An antibody Fv against an ArsR family transcriptional regulator

The surface this antibody covers belongs to an ArsR family transcriptional regulator from Thermoproteaceae. It runs from a loop at the amino terminus into a helix rich in aromatic residues, and takes in later helical stretches bearing phenylalanine, leucine, arginine and asparagine.

The target sequence is: MSKPSFPLHYVIYQYLKMKKESSIKDLMQALKAFGYENVDEGEVLRVLMRLELNGLVAVSTDRKYKYYIKLRQ

The starting Fv is: VH: EVQLVQSGAEVKKPGSSVKVSCKASGGSVRRMAISWVRQAPGQGLEWMGVILPMLGLLNYAQKFQGRVTITADESTSTAYMELSSLRSEDTAVYYCAREASDGDALPSWGQGTLVTVSS VL: NFMLTQPHSVSESPGKTVTISCTRSSGSIVANPVQWYQQRPGSAPTTVIYENSKRPSGVPDRFSGSIDSSSNSASLTISGLKTEDEADYYCQSVEIPLAITVFGGGTKLTVL

Binder residues carry the prefix H: for the heavy chain or L: for the light chain, and residues without a prefix are the target's. Numbering is sequential along each chain and follows no antibody scheme. All structures and changes in binding described here are computed rather than measured. Each trial makes one mutation in the best design so far, called the reference, and is compared with it.

Trial 1 changes H:leucine 52 to isoleucine in CDR-H2. Put simply, the mutation is predicted to make the Fv stick to the target more tightly. Both side chains lie against Phe6 and Tyr10. Nearby, H:Met54 gains a contact with Pro4, while H:Leu57 loses one with Tyr10. Moving the branch closer to the backbone may let this hydrophobic loop settle better around the two rings. H:Ile52 is carried forward.

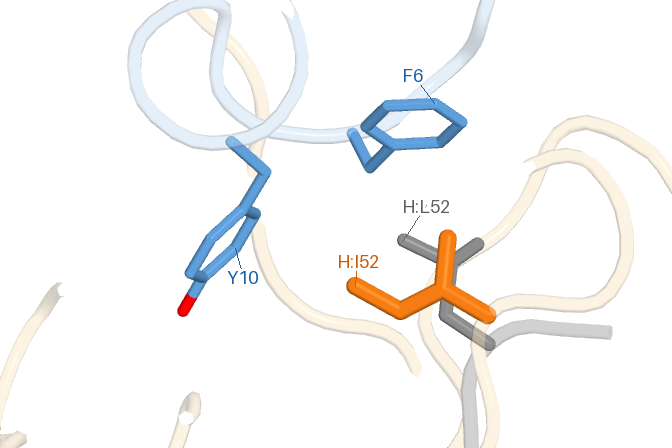
H:Leucine 52 to isoleucine beside Phe6 and Tyr10, with the old side chain in gray, the new one in orange and target residues in blue. The close-ups each come from a single predicted structure, whose polar contacts are dashed; the discussion ignores those that don't recur across predictions.

Trial 2 changes L:proline 97 to leucine in CDR-L3. The short version: much worse predicted binding. The proline rests against Tyr13 and Leu56, but with leucine the complex cannot be modelled reliably. The branched side chain may fit this spot poorly, although there are no new contacts against which to check that idea. The reference is unchanged.

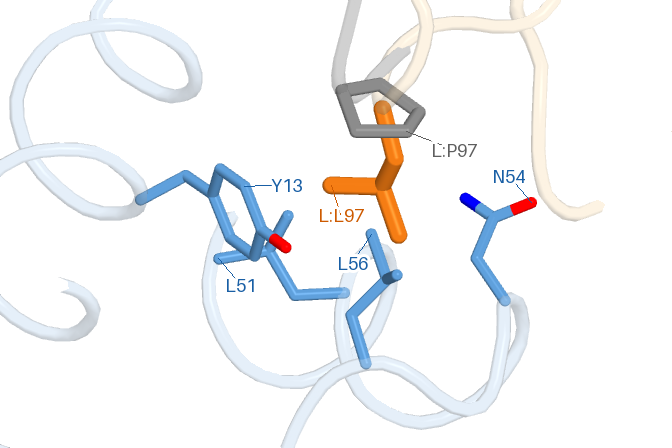
L:Proline 97 to leucine, laid onto the reference pose, with Tyr13, Leu51, Asn54 and Leu56.

Trial 3, H:methionine 54 to valine in CDR-H2, is a computed regression from the reference. Methionine touches Pro4, Phe6 and Phe34, whereas valine keeps only the phenylalanines. Contacts of H:Arg31 with Ser2 and H:Leu55 with Gln14 also disappear. Valine is hydrophobic too, but is probably too short to span the patch. The methionine stays.

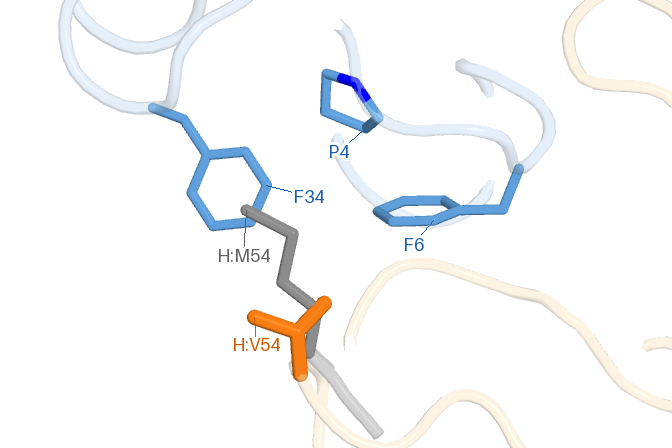
H:Methionine 54 to valine, with Pro4, Phe6 and Phe34.

Trial 4 changes H:leucine 55 to glutamate in CDR-H2. For binding to the target, this is predicted to be strongly detrimental. The leucine sits among Phe6, Tyr10, Gln14 and Phe34, and the glutamate variant has no dependable placement on the target. A likely cause is the cost of stripping water from a carboxylate in a largely aromatic patch. The mutation is dropped.

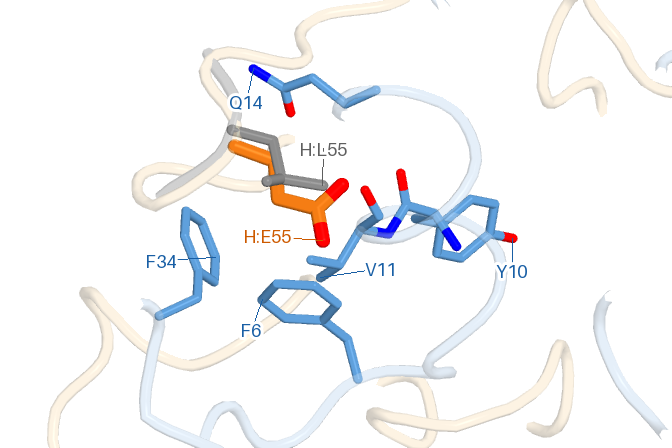
H:Leucine 55 to glutamate, laid onto the reference pose, with Phe6, Tyr10, Val11, Gln14 and Phe34.

Trial 5 changes L:isoleucine 96 to arginine in CDR-L3. Put simply, the Fv is expected to hold the target far less tightly. The isoleucine contacts His9 in the reference, and in the starting model it also meets Arg50, Leu51, Asn54 and Leu56. With arginine, the bound arrangement is uncertain. A long cationic side chain plausibly suits neither the leucines nor the nearby Arg50. Isoleucine is retained.

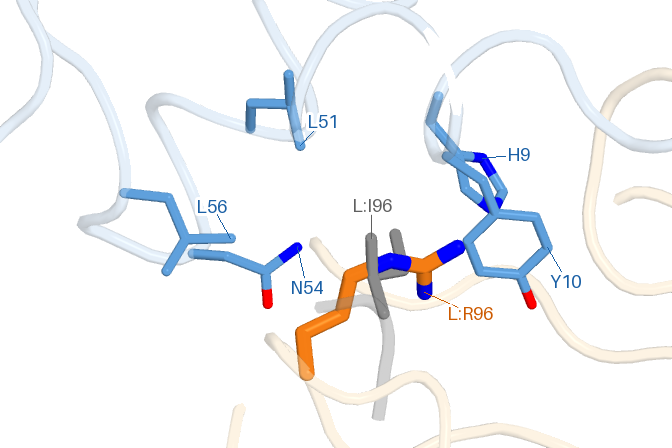
L:Isoleucine 96 to arginine, laid onto the reference pose, with His9, Tyr10, Leu51, Asn54 and Leu56.

Trial 6 changes H:glutamate 99 to methionine in CDR-H3. In short, predicted binding is better. Glutamate lies against Pro7 and hydrogen-bonds to Tyr10, while methionine gives up that bond and packs against both residues. L:Ile96 also trades its contact with His9 for one with Tyr10. The hydrogen bond may not repay the cost of sheltering a charge here, so a flexible nonpolar chain of similar length does better. H:Met99 joins the reference.

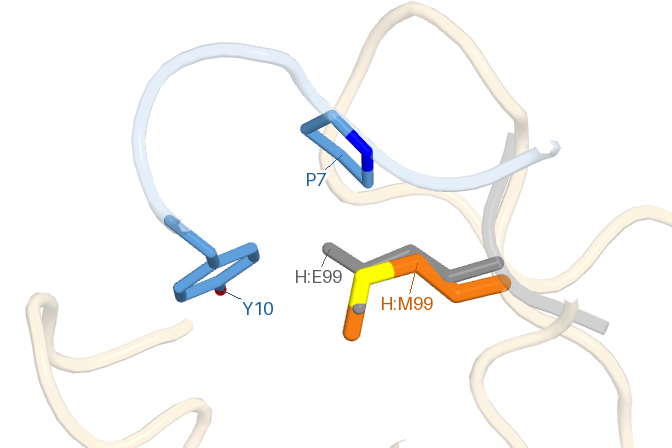
H:Glutamate 99 to methionine, with Pro7 and Tyr10.

Trial 7, L:proline 97 to lysine in CDR-L3, is a computed improvement on the reference. Lysine keeps the proline's partners, Tyr13 and Leu56. Elsewhere H:Leu55 gains Val11, and L:Ile96 regains His9 but loses Leu56. Lysine's unbranched stem may lie along the tyrosine while its charged tip stays in water, an arrangement unavailable to leucine. The leucine of trial 2 is tested in an earlier reference, however, so the comparison is imperfect. L:Lys97 is carried forward.

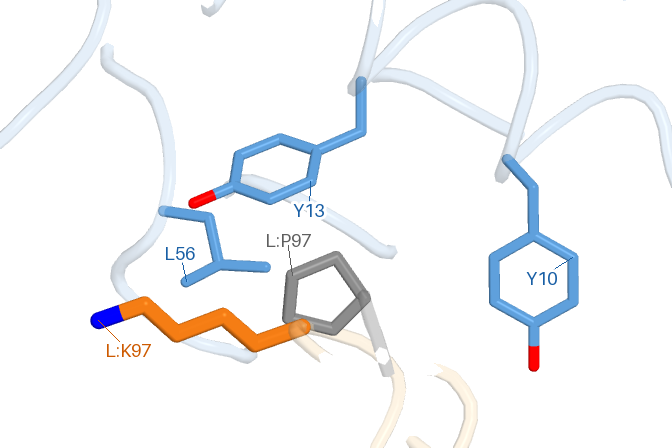
L:Proline 97 to lysine, with Tyr10, Tyr13 and Leu56.

Trial 8 changes L:asparagine 32 to glutamine in CDR-L1. For modelled binding, the mutation is detrimental. Either amide hydrogen-bonds to Arg50 and Asn54, but the neighbours rearrange. The backbone of L:Ala31 switches its hydrogen bond from Arg50 to Asn54, and that alanine loses Leu53. Meanwhile L:Pro33 meets Arg50, and H:Asp104 gains a hydrogen bond to Tyr10. The extra methylene seems to displace the loop at a cost that the new contacts do not cover. Asparagine stays.

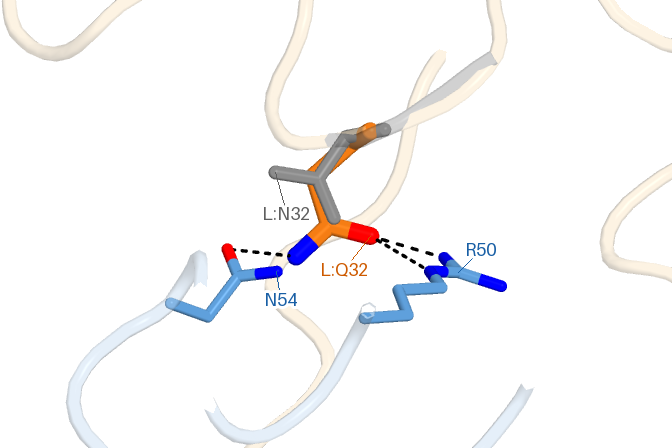
L:Asparagine 32 to glutamine, with Arg50 and Asn54.

Trial 9 changes H:leucine 58 to alanine in CDR-H2. Put simply, the Fv is predicted to stick about as tightly as before. Neither residue makes lasting contact with the target, which probably explains the tolerance. Elsewhere H:Ala33 settles against Phe6, and L:Ile96 exchanges Asn54 for Leu56, with no clear net effect. The reference keeps its leucine.

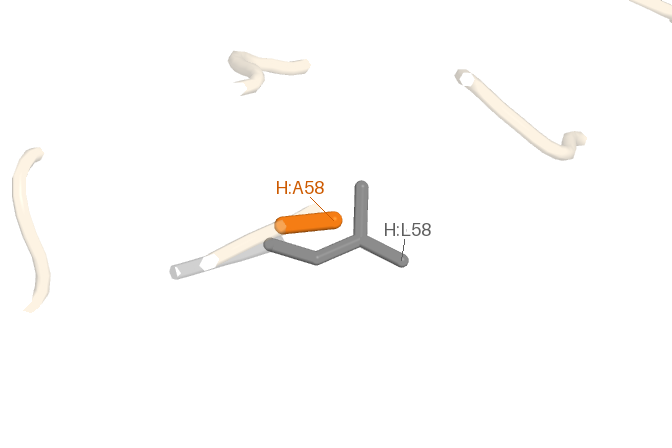
H:Leucine 58 to alanine, with no target residue near enough to be drawn.

Trial 10 changes H:alanine 33 to tryptophan in CDR-H1. The short version: binding is expected to be much worse. Alanine only grazes Phe6, and the tryptophan variant yields no trustworthy model of the complex. A light contact need not mean spare room, and the bulky indole probably collides with the target or adjacent binder loops. The mutation is set aside.

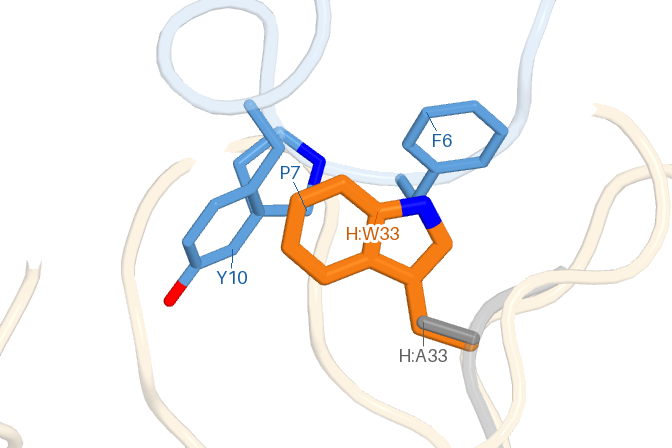
H:Alanine 33 to tryptophan, laid onto the reference pose, with Phe6, Pro7 and Tyr10.

Trial 11, H:methionine 54 to isoleucine in CDR-H2, is a predicted step back from the reference. Like valine, isoleucine holds Phe6 and Phe34 but loses Pro4, and a firmer contact between H:Ala33 and Phe6 does not compensate. That both beta-branched residues lose the same partner suggests that methionine's reach and flexibility matter here. It remains in place.

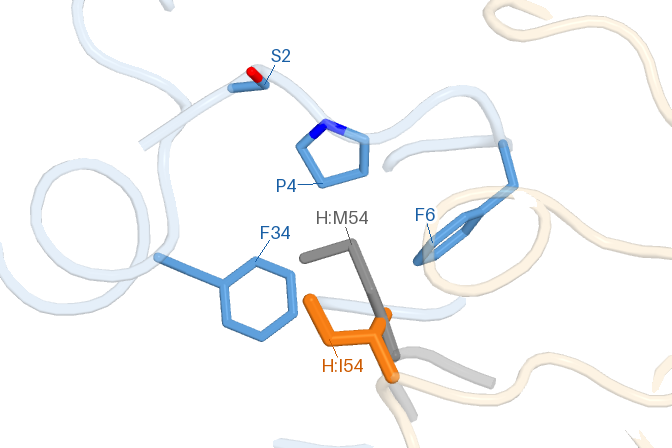
H:Methionine 54 to isoleucine, with Ser2, Pro4, Phe6 and Phe34.

Trial 12 changes H:arginine 98 to tyrosine at the base of CDR-H3. For binding to the target, the computed effect is detrimental. Arginine brushes Ser5, while tyrosine has no consistent partner on the target, and H:Arg31 gains Pro4. These small shifts do not explain the result, though the arginine may help to support the loop's shape. It is kept.

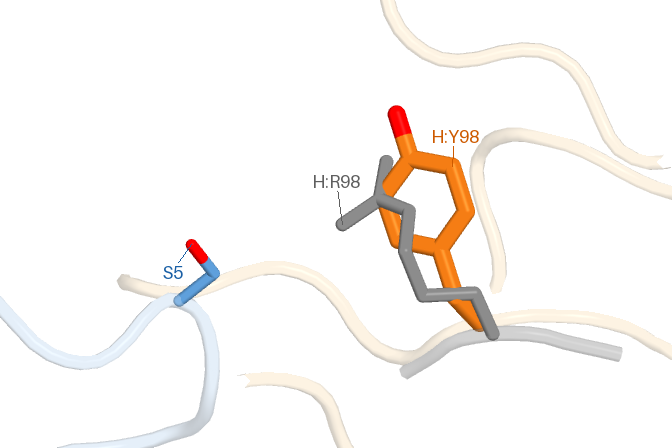
H:Arginine 98 to tyrosine, with Ser5.

Trial 13 changes H:methionine 32 to leucine in CDR-H1. Put simply, the modelled grip on the target is much as before. Both side chains make only glancing contact with Ser5 and Phe6, and the neighbouring H:Ala33 engages Phe6 more fully. This marginal position appears to accept either medium-sized hydrophobic residue. The reference stands.

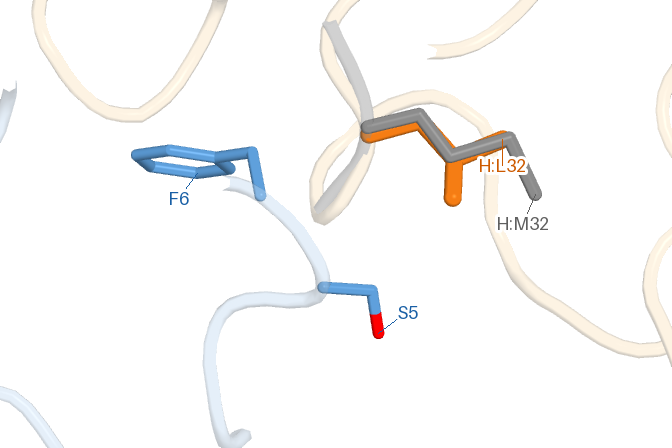
H:Methionine 32 to leucine, with Ser5 and Phe6.

Trial 14 changes L:isoleucine 96 to leucine in CDR-L3. In short, little or no change in binding is predicted. Leucine retains His9, Arg50, Leu51 and Asn54 and adds Tyr10 and Leu56, while H:Ala33 again picks up Phe6. Unlike arginine, it preserves the size and nonpolar character that this site seems to need, but touching more residues brings no evident advantage. Isoleucine stays.

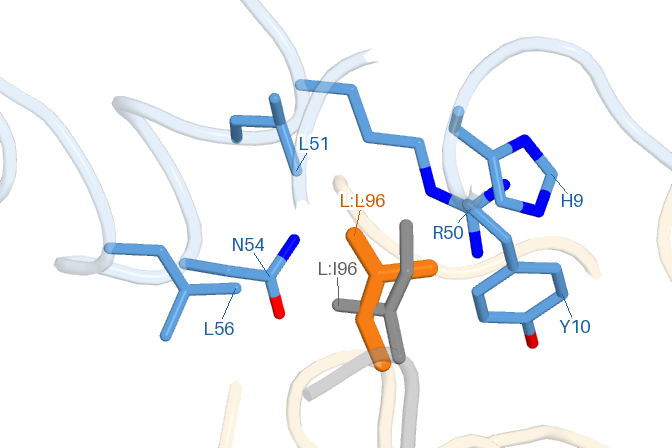
L:Isoleucine 96 to leucine, with His9, Tyr10, Arg50, Leu51, Asn54 and Leu56.

Trial 15, L:serine 28 to isoleucine in CDR-L1, is computed to be about level with the reference. Serine has no stable contact with the target, whereas isoleucine reaches Leu53. The pairing is chemically suitable, but at the rim of the interface it may bury too little surface to matter. The mutation is not adopted.

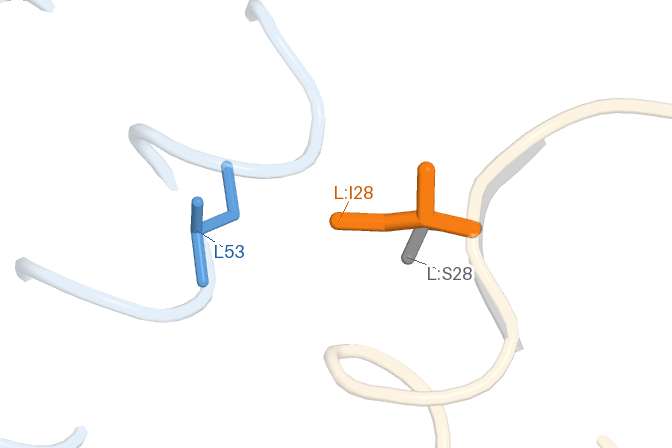
L:Serine 28 to isoleucine, with Leu53.

Trial 16 changes H:alanine 100 to valine in CDR-H3. For predicted binding, this is detrimental. Alanine skims Ser5, Phe6 and Pro7, and valine loses the touch on Phe6. H:Ser101 leaves Ser5 and hydrogen-bonds to the backbone of Leu8, while the backbones of H:Arg31 and H:Leu55 gain hydrogen bonds to Ser5 and Gln14, respectively. Despite these added bonds, the larger side chain may spoil the close fit against the target's amino-terminal loop. Alanine is retained.

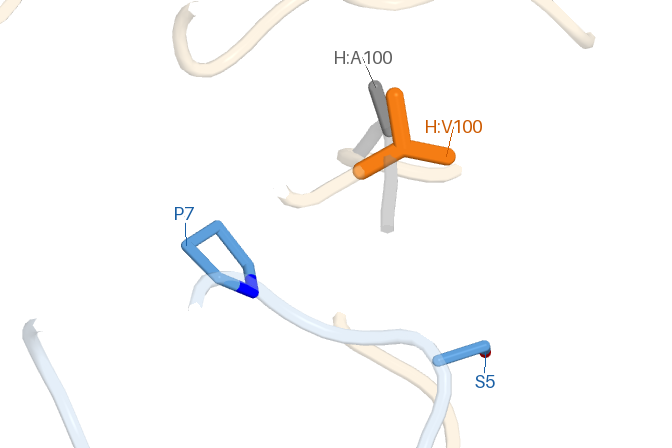
H:Alanine 100 to valine, with Ser5 and Pro7.

The best design of the series is the variant from trial 7, which combines H:leucine 52 to isoleucine, H:glutamate 99 to methionine and L:proline 97 to lysine. It is predicted to bind far better than the starting Fv, and its interface is modelled with confidence.

Its sequence is: VH: EVQLVQSGAEVKKPGSSVKVSCKASGGSVRRMAISWVRQAPGQGLEWMGVIIPMLGLLNYAQKFQGRVTITADESTSTAYMELSSLRSEDTAVYYCARMASDGDALPSWGQGTLVTVSS VL: NFMLTQPHSVSESPGKTVTISCTRSSGSIVANPVQWYQQRPGSAPTTVIYENSKRPSGVPDRFSGSIDSSSNSASLTISGLKTEDEADYYCQSVEIKLAITVFGGGTKLTVL

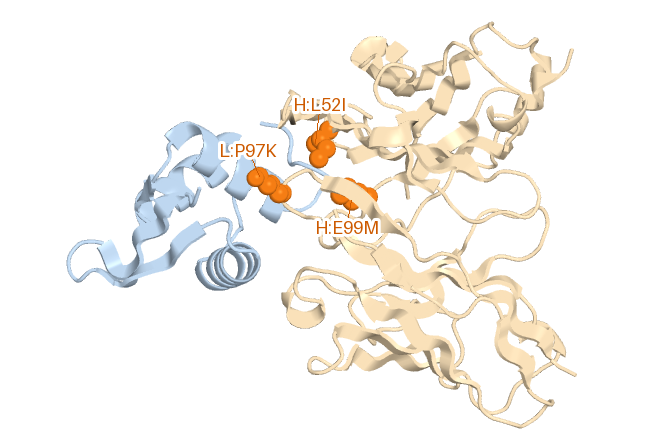
The whole final complex, with the target in pale blue, the binder in pale orange and the side chains that differ from the start as orange spheres.

The predictions favor a binder that covers the target's Phe6, Pro7, Tyr10 and Phe34 with nonpolar side chains of particular shapes. These are a beta-branched H:Ile52, a long H:Met54 that also reaches Pro4, H:Leu55 among the aromatic rings, and H:Met99 against Pro7 and Tyr10. In the light chain they favor isoleucine or leucine at L:96, next to His9 and Leu51, and lysine at L:97, along Tyr13 and Leu56.

Polar contacts border this patch. L:Asn32 hydrogen-bonds to Arg50 and Asn54, and is preferred to the longer glutamine. In the final model Arg50 also forms a salt bridge with H:Asp104 and a hydrogen bond with the backbone of L:Ala31, and the backbones of H:Arg31 and Ser5 pair up, although no trial mutates these three binder positions.

The predictions argue against glutamate at H:55 or H:99, arginine at L:96, leucine at L:97 and beta-branched residues at H:54. They also disfavor added bulk at H:Ala33 or H:Ala100, and tyrosine in place of H:Arg98. The mutations tried at the peripheral positions H:32, H:58 and L:28 make little difference, so the expected gains lie mainly in matching shape and polarity where the binder already meets the target closely.